The target is a GP-PDE domain-containing protein from Actinomycetes: MEIESFDWRTLPMVRQAEPSIPLVALWNEATWTPGSVWLAGINPAVVGDPIVGAKIVGADIVSPDYEVVDEAFVNRAHALGLKVIPATVNDAETMRAQIAAGADGIVTDYPTLLRRMLAELAMPLPPAYHRWSNPQ

The starting binder is a 120-residue nanobody: EVQLVESGGGLVQPGGSLRLSCTTSTSISRFNYMGWYRQAPGKQRELVASIFGDGTTLYADSMKGRFTISRDNARNTVFLEMNNLTTEDTAVYYCNAIRLSGPYRAENYWGQGTQVTVSS

Modelled complex:
Amino acid sequence: MEIESFDWRTLPMVRQAEPSIPLVALWNEATWTPGSVWLAGINPAVVGDPIVGAKIVGADIVSPDYEVVDEAFVNRAHALGLKVIPATVNDAETMRAQIAAGADGIVTDYPTLLRRMLAELAMPLPPAYHRWSNPQ
Amino acid sequence: EVQLVESGGGLVQPGGSLRLSCTTSTSISRFNYMGWYRQAPGKQRELVASIFGDGTTLYADSMKGRFTISRDNARNTVFLEMNNLTTEDTAVYYCNAIRLSGPYRAENYWGQGTQVTVSS
Repeated sequence: MEIESFDWRTLPMVRQAEPSIPLVALWNEATWTPGSVWLAGINPAVVGDPIVGAKIVGADIVSPDYEVVDEAFVNRAHALGLKVIPATVNDAETMRAQIAAGADGIVTDYPTLLRRMLAELAMPLPPAYHRWSNPQ
Repeated sequence: EVQLVESGGGLVQPGGSLRLSCTTSTSISRFNYMGWYRQAPGKQRELVASIFGDGTTLYADSMKGRFTISRDNARNTVFLEMNNLTTEDTAVYYCNAIRLSGPYRAENYWGQGTQVTVSS
């Protein structure tokens, strides 16, 4: 079981209450902005990198839109001990690109497609994830 | 009240080295993040290096290989060792610390800064 949130204030609460539950930080361009009430007081103008912000608030995993995830992004997250699970990836070509970039899992509406592709690549199955909410 | 005091700045020639210190008024184990930032005249403040509560470090790309961040928990001090300095490293260097206070908010603390001047 894991807890995912766009509202980063919930992440320290869960960490304090249930230290072993994996925490997933979510963001998008609407929530990652100076003055945002979503970020538990983290200031993007100071911190700069949402991966750094996610680590500060205690996340174990980051799950951004797949369009911002490349090998450099994955390398930065892994350097801080965070896993990367891009969302939402619904086609095989994009899944292959995200796996090649080093993603630790993939959020998809088509988990059967992902399982088939990983079997063709002879790779371990990553966890399947679904978003609960997406602030607009 | 949390206070951060930087020291160790000064004048140095190009190619030289300096070691900056940031001493905290409370245990540094209470901080989730400590970072060194710098601001040159006419420029925006920029990240130099960070150290997280678990000891993980992060460097801005332009600083890799020249700067080292470290901490001494017993002395409540975070260090920035700067080597092979150039005139472009001339700036005021600031210590930042972030603590999660309760479940709902990051508290940001800043020192008043220490001047580093690289000039021949």

The nanobody sits against a largely nonpolar patch of the target, made of helix residues such as Pro12, Met13, Val46, Val52, Lys55, Ile56 and Leu80 and a loop around Ala40. Residues are numbered sequentially along each chain, without an antibody numbering scheme. Every structure and outcome here is computed, and none has been confirmed by experiment. Each mutant is built on the running best and compared with it, beginning with the starting design.

## Leucine in CDR2

What happens on changing phenylalanine 52 to leucine, where the binder's ring rests on the target's Val52, Lys55, Ile56 and Leu80? Predicted binding is about the same, so the starting design stays. Leucine only grazes those residues, but the binder's Leu58 now meets the target's Val52, which may compensate.

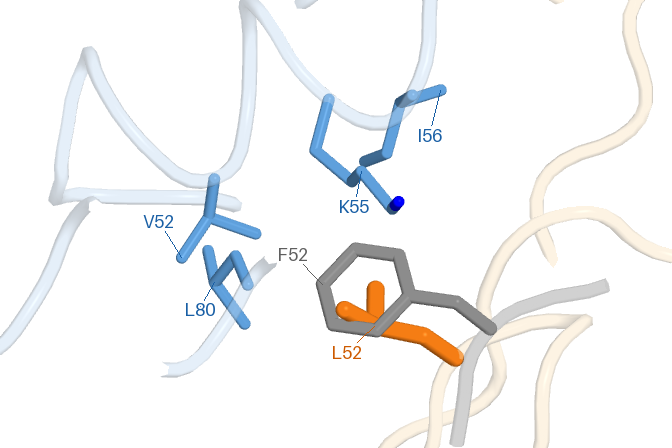
Phenylalanine 52 (old side chain, gray) to leucine (new, orange), with the target's Val52, Lys55, Ile56 and Leu80 in blue. Here and below, any dashes link polar atoms that lie close in one sampled model; some don't hold up in repeat predictions, and the text doesn't count them.

## Around the target's Ile56

How does the binder take asparagine 32 to arginine, tyrosine 33 to phenylalanine and leucine 100 to phenylalanine? On the target, Asn32 brushes Ile56, Tyr33 lies against Val52 and Ile56, and Leu100 covers Pro12 and Val57.

The prediction hardly moves, and nothing is kept. Arg32 hydrogen-bonds to the backbone of the target's Ile56, Phe33 retains the tyrosine's contacts, and Phe100 trades Pro12 for Ile56. Small gains and losses may cancel.

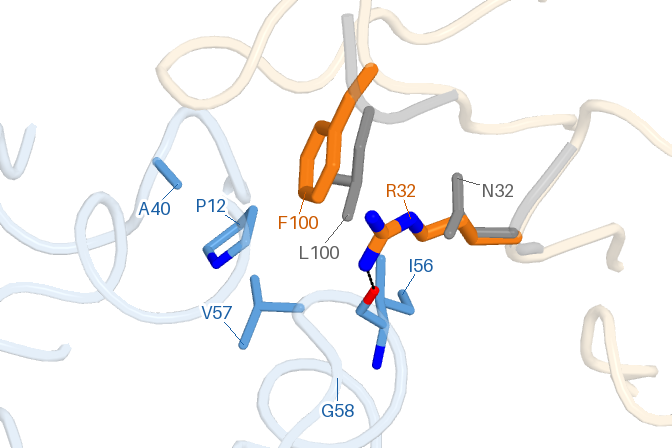
Leucine 100 to phenylalanine and asparagine 32 to arginine, with the target's Pro12, Ala40, Ile56 and Val57.

## Lysine at 108

What about asparagine 108 to lysine, at a CDR3 position that just skims the target's Gly41? This mutant is predicted to bind more weakly and is dropped. Lysine adds a hydrogen bond to the Gly41 backbone, so the contacts alone do not explain the loss.

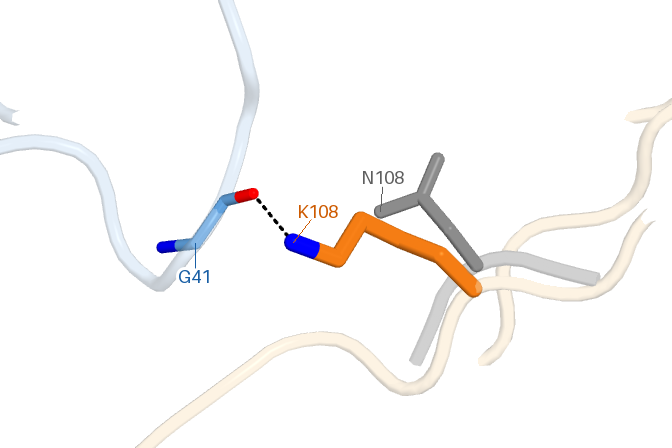
Asparagine 108 to lysine, beside the target's Gly41.

## CDR1 and CDR2 together

What comes of combining asparagine 32 to tyrosine, tyrosine 33 to phenylalanine and phenylalanine 52 to leucine? All three old residues meet the target's Ile56, though Asn32 only faintly.

The result is a large predicted loss. Tyr32 reaches the target's Pro12, Ala40, Ile56 and Val57, but the nanobody shifts. Its Asp54 loses a salt bridge to the target's Lys55, and its Tyr37 loses a hydrogen bond to the Val46 backbone. The other two replacements were tolerated separately, which casts suspicion on Tyr32, though the combination could be responsible.

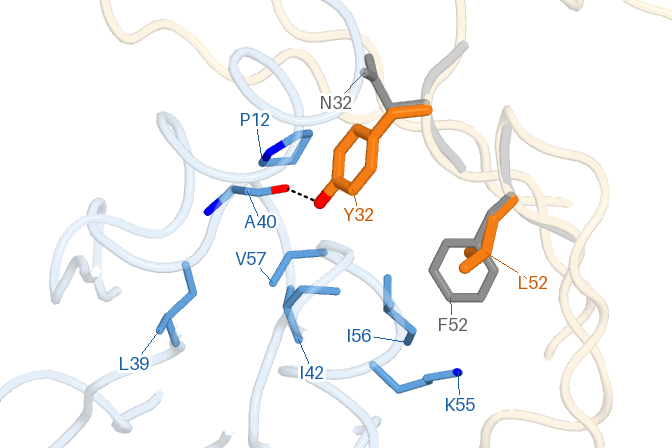
Asparagine 32 to tyrosine and phenylalanine 52 to leucine near the target's Pro12, Ala40, Lys55 and Ile56, with the old binder laid onto the new pose.

## Valine at 105

Arg105 in CDR3 scarcely reaches the target's Ala40, so what does arginine 105 to valine do? It brings a predicted loss, and arginine stays. Valine makes the same faint contact, leaving no clear explanation at the interface.

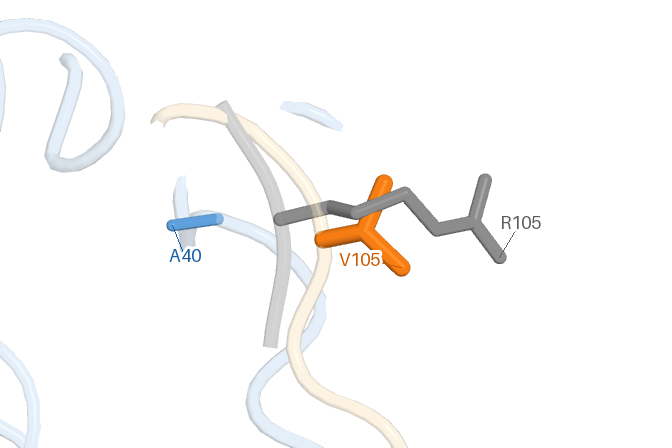
Arginine 105 to valine, near the target's Ala40.

## Valine at 56

Does threonine 56 to valine matter, where the binder leans on the target's Lys55 and Leu80? Predicted binding is essentially unchanged, and the replacement is not kept. Valine has nearly the same shape and holds the same contacts, suggesting that the hydroxyl contributes little.

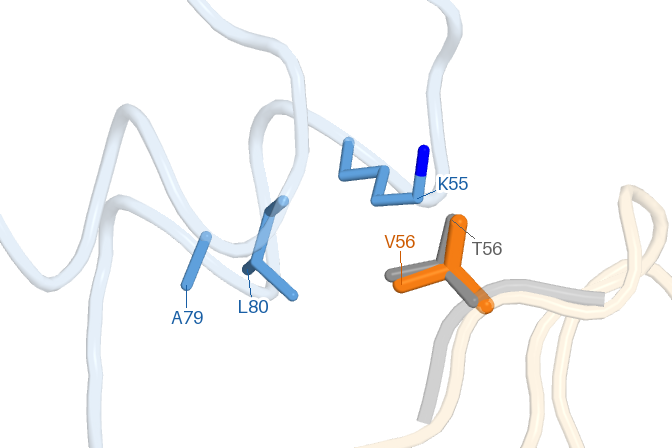
Threonine 56 to valine, with the target's Lys55, Ala79 and Leu80.

## Glutamate at 108

How does asparagine 108 to glutamate fare, at the position skimming the target's Gly41? The mutant is predicted to bind more tightly and becomes the running best.

Glu108 settles against the target's Val46. Elsewhere in CDR3, Tyr104 gains contact with the target's Pro12 and a hydrogen bond to Gln16, so the loop may be better seated. Lysine's opposite result hints that charge matters, although glutamate forms no salt bridge.

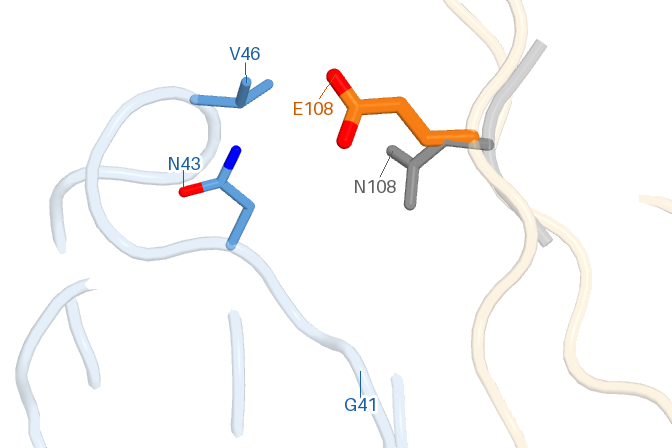
Asparagine 108 to glutamate, with the target's Gly41, Asn43 and Val46.

## Leucine at 54

What follows from aspartate 54 to leucine, at the CDR2 residue paired with the target's Lys55? The mutant is predicted to bind far more weakly and is set aside. Leu54 finds no lasting contact, and the binder's Thr56 also leaves Lys55. The likely cause is the missing salt bridge, since a hydrocarbon side chain cannot balance lysine's positive charge.

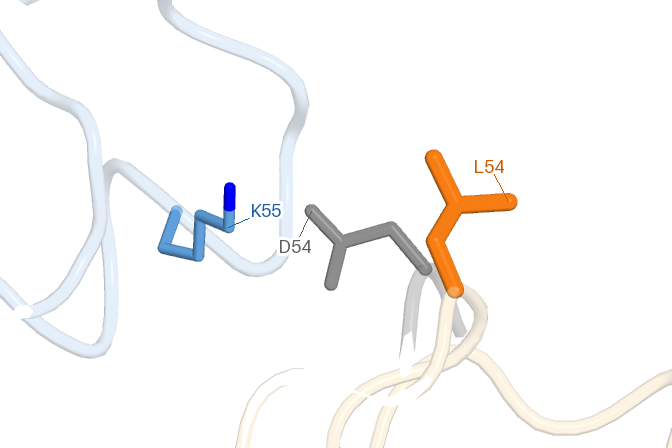
Aspartate 54 to leucine, beside the target's Lys55.

## One replacement in each loop

Where do asparagine 32 to glutamine, aspartate 54 to serine and asparagine 96 to leucine lead? Asp54 holds the salt bridge, while Asn32 and Asn96 lightly brush the target's Ile56 and Val46, respectively.

They give a predicted loss and are discarded. All three new side chains make only glancing contact, and Tyr104 slips off the target's Pro12 and loses its bond to Gln16. The broken salt bridge is a plausible cause, though it is not isolated here.

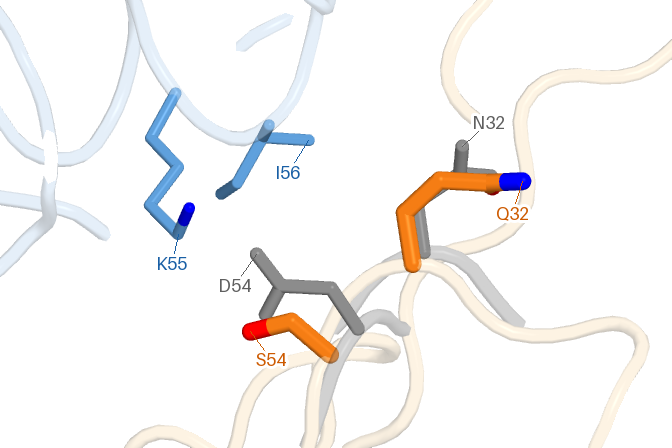
Aspartate 54 to serine and asparagine 32 to glutamine, with the target's Lys55 and Ile56.

## Positions 56, 104 and 108

What is the effect of threonine 56 to isoleucine, tyrosine 104 to phenylalanine and glutamate 108 to asparagine? On the target, Thr56 touches Lys55 and Leu80, Tyr104 covers Pro12 and Met13 while bonding to Gln16, and Glu108 rests on Val46.

Binding is predicted to weaken, so the running best stands. The new isoleucine keeps only Leu80, Phe104 keeps only Met13, and Asn108 has no steady partner. Undoing the earlier glutamate gain could account for this, so the other replacements cannot be judged individually.

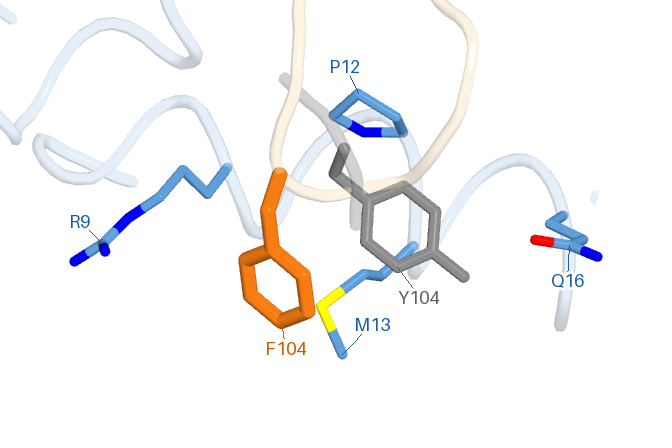
Tyrosine 104 to phenylalanine, with the target's Arg9, Pro12, Met13 and Gln16.

## Tryptophan at 98

Ile98 in CDR3 sits against the target's Ile56, so what does isoleucine 98 to tryptophan change? It causes a large predicted loss and is rejected. Tryptophan spreads onto the target's Gly41, Ile42 and Val47, but the binder's Tyr33 and Phe52 each give up a contact, and Tyr37 loses its hydrogen bond. The bulky ring probably props the surrounding surfaces apart.

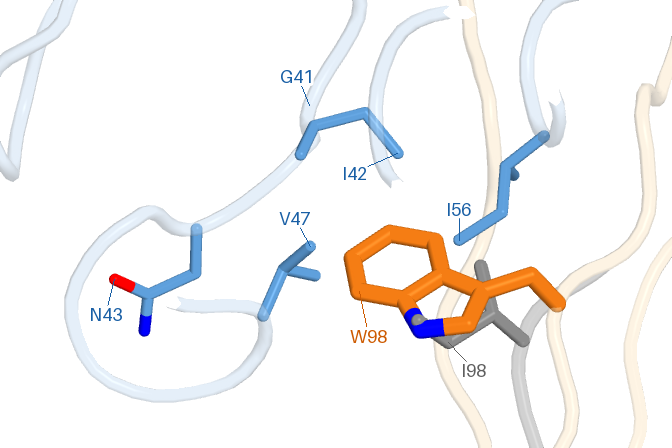
Isoleucine 98 to tryptophan, among the target's Gly41, Ile42, Val47 and Ile56.

## Asparagine at 100

What if the residue covering the target's Pro12 and Val57 goes from leucine 100 to asparagine? Predicted binding falls sharply, and leucine stays. Asn100 hydrogen-bonds to the backbone of the target's Ile56 but abandons both nonpolar contacts, and Tyr104 loosens too. A polar amide seems a poor substitute for hydrocarbon on this greasy surface.

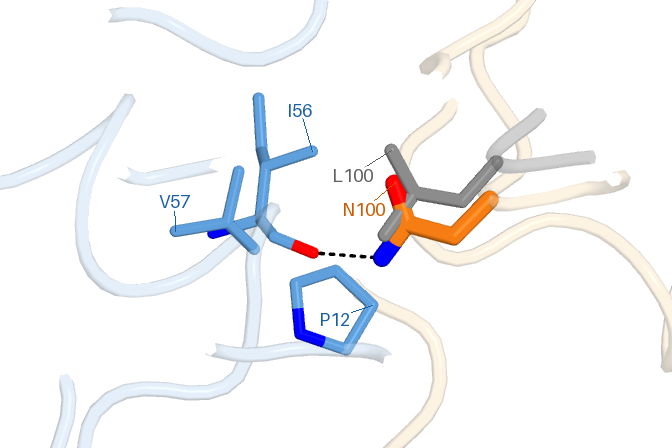
Leucine 100 to asparagine, with the target's Pro12, Ile56 and Val57.

## Asparagine at 103

And proline 103 to asparagine, at a CDR3 residue with no steady target contact in the running best? This is a predicted gain, and it becomes the new running best. Asn103 has no steady contact either, so the interface offers no explanation. Removing proline's backbone constraint might let the loop settle differently.

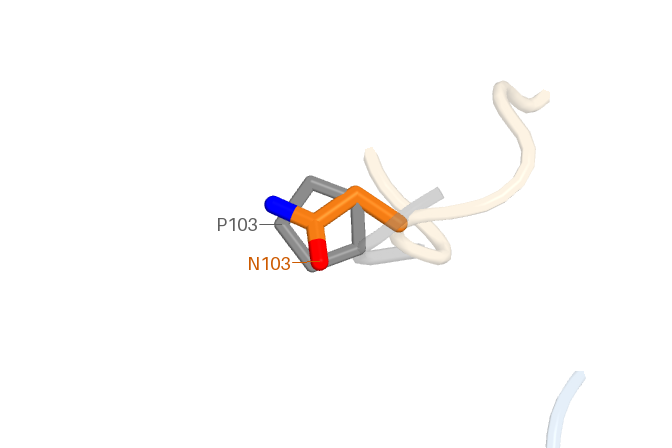
Proline 103 to asparagine, with no target residue close enough to be drawn.

## Positions 52, 100 and 106

How do phenylalanine 52 to tryptophan, leucine 100 to tyrosine and alanine 106 to serine work together? Phe52 lies on the target's helix around Lys55, and Leu100 on Pro12 and Val57. Ala106 touches the target's Gly41 and Ile42 and pairs backbone to backbone with Ala40.

The mutant is predicted to bind much more weakly and is dropped. Trp52 keeps the old contacts, while Tyr100 and Ser106 add hydrogen bonds to the target's backbone. However, Ser106 loses the target's Ile42 and Tyr33 loses Val52. Crowding or the cost of burying hydroxyls could be responsible, with no single replacement implicated.

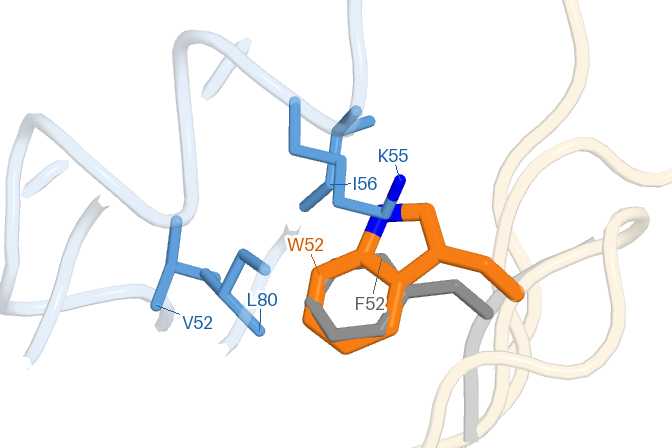
Phenylalanine 52 to tryptophan, with the target's Val52, Lys55, Ile56 and Leu80.

## Three shorter side chains

What results from phenylalanine 52 to valine, arginine 105 to threonine and glutamate 108 to aspartate? Phe52 covers its usual patch, Arg105 now lies near the target's similarly charged Arg9, and Glu108 touches Val46.

Predicted binding stays about level, and the running best remains. The binder's valine reaches only Lys55 and Leu80, with Leu58 filling in nearby. Thr105 meets the target's Arg9, and Asp108 only grazes Val46. Relief from charge repulsion may offset the reduced packing.

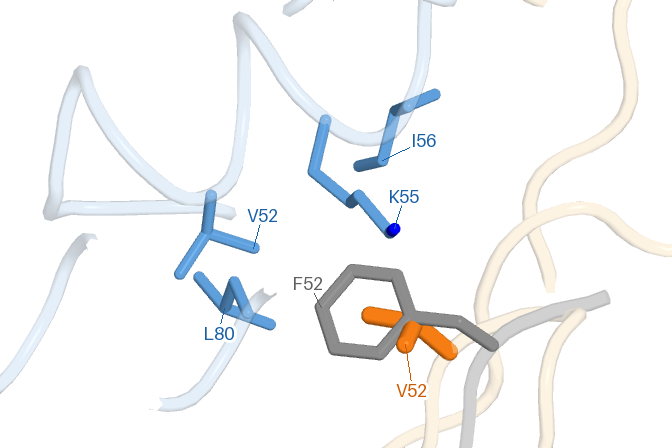
Phenylalanine 52 to valine, with the target's Val52, Lys55, Ile56 and Leu80.

## Moving rings and charges

What about tyrosine 33 to phenylalanine, phenylalanine 52 to glutamate and glutamate 108 to phenylalanine? The old rings share the target's Val52 and Ile56, and Glu108 sits on Val46.

The predicted loss is large, and none is kept. The nanobody lands elsewhere, with Glu52 pairing with the target's Arg115 and Phe108 lying near its Met95 and Ile99. A charge on the nonpolar patch may disfavor the original pose, but the replacements cannot be separated.

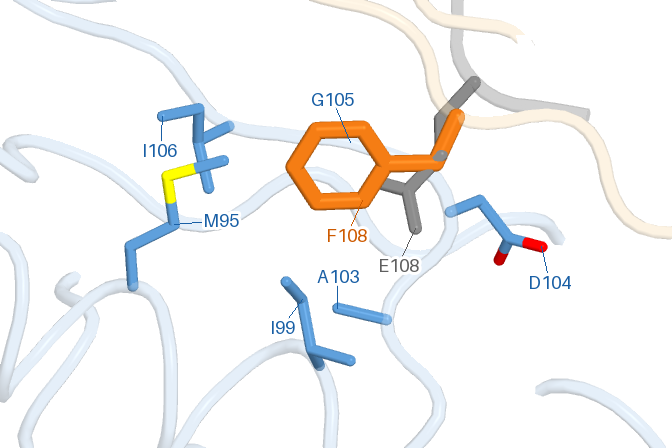
Glutamate 108 to phenylalanine near the target's Met95, Ile99 and Asp104, with the old binder laid onto the new pose.

## Position 56 revisited

With Glu108 and Asn103 in place, how does threonine 56 to valine behave against the target's Lys55 and Leu80? There is again no appreciable predicted change, and threonine stays. Both contacts persist, consistent with shape mattering more than polarity here.

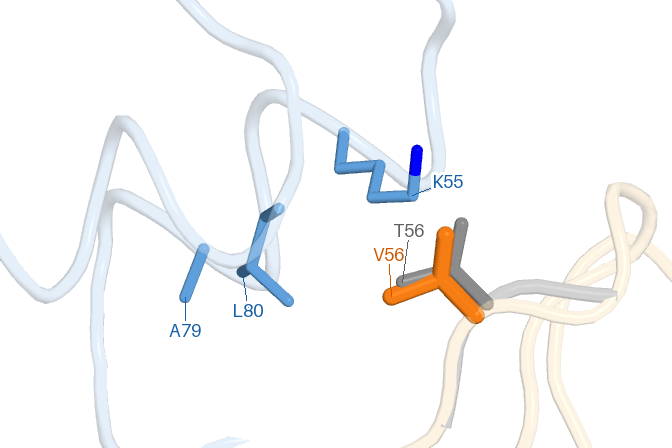
Threonine 56 to valine, beside the target's Lys55, Ala79 and Leu80.

## The tip of CDR3

What do serine 101 to asparagine, tyrosine 104 to phenylalanine and arginine 105 to leucine do? Ser101 has no steady partner, Tyr104 covers the target's Pro12, Met13 and Gln16 with a hydrogen bond to the last, and Arg105 is near Arg9.

The mutant is predicted to bind more tightly and becomes the running best. Asn101 stays free, and Phe104 keeps the packing without the hydrogen bond. Leu105 lies against the target's Arg9 and Ala40, while the backbone of Asn103 bonds to Arg9. Exchanging repulsion for packing may help, but valine's earlier loss suggests that removing the charge is not enough, and the three replacements share the credit.

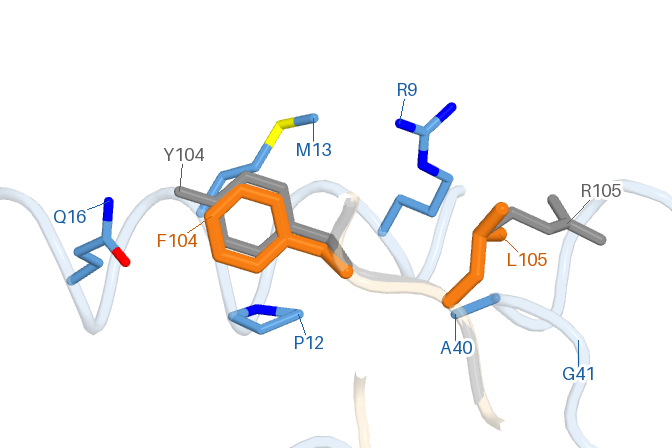
Tyrosine 104 to phenylalanine and arginine 105 to leucine, with the target's Arg9, Pro12, Met13, Gln16 and Ala40.

## What this target wants

The best design overall carries Asn101, Asn103, Phe104, Leu105 and Glu108, all in CDR3. It has a confidently modelled interface and is predicted to bind far more tightly than the start: EVQLVESGGGLVQPGGSLRLSCTTSTSISRFNYMGWYRQAPGKQRELVASIFGDGTTLYADSMKGRFTISRDNARNTVFLEMNNLTTEDTAVYYCNAIRLNGNFLAEEYWGQGTQVTVSS

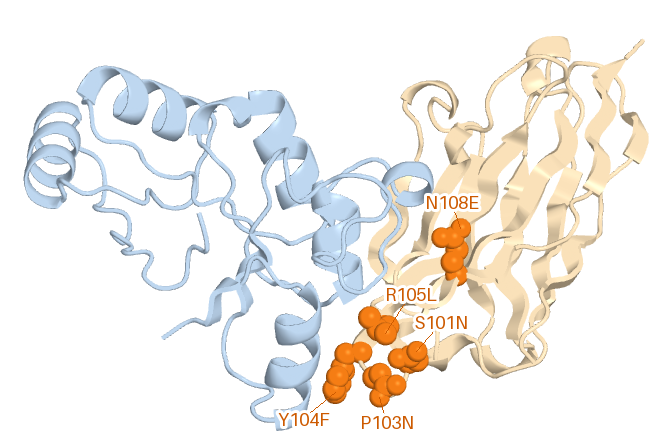
The final complex, with the target in pale blue, the binder in pale orange and side chains that differ from the start as orange spheres.

The predictions favor a nonpolar contact surface with a well-placed salt bridge. The clearest requirements are the binder's Asp54 opposite the target's Lys55, a modestly sized hydrophobic residue like Ile98 against Ile56, and a nonpolar one like Leu100 over Pro12 and Val57. The binder's Tyr33 and Phe52 cover the target's Val52 and Ile56, although position 52 tolerates leucine, and its position 56 accepts threonine or valine. Framework residues Tyr37 and Trp110, never varied, rest on the target's Val46.

In CDR3, the predictions favor glutamate at 108 and asparagine over proline at 103. As part of a combination, they also favor Phe104 and Leu105 against the target's Arg9 to Gln16 helix, next to Ala106 and its backbone bond with Ala40.

They argue against removing the charge at 54, and against tryptophan at 98, asparagine at 100, valine at 105 and lysine at 108. Extra contacts are no guarantee, since several mutants add hydrogen bonds or packing and are still predicted to bind more weakly.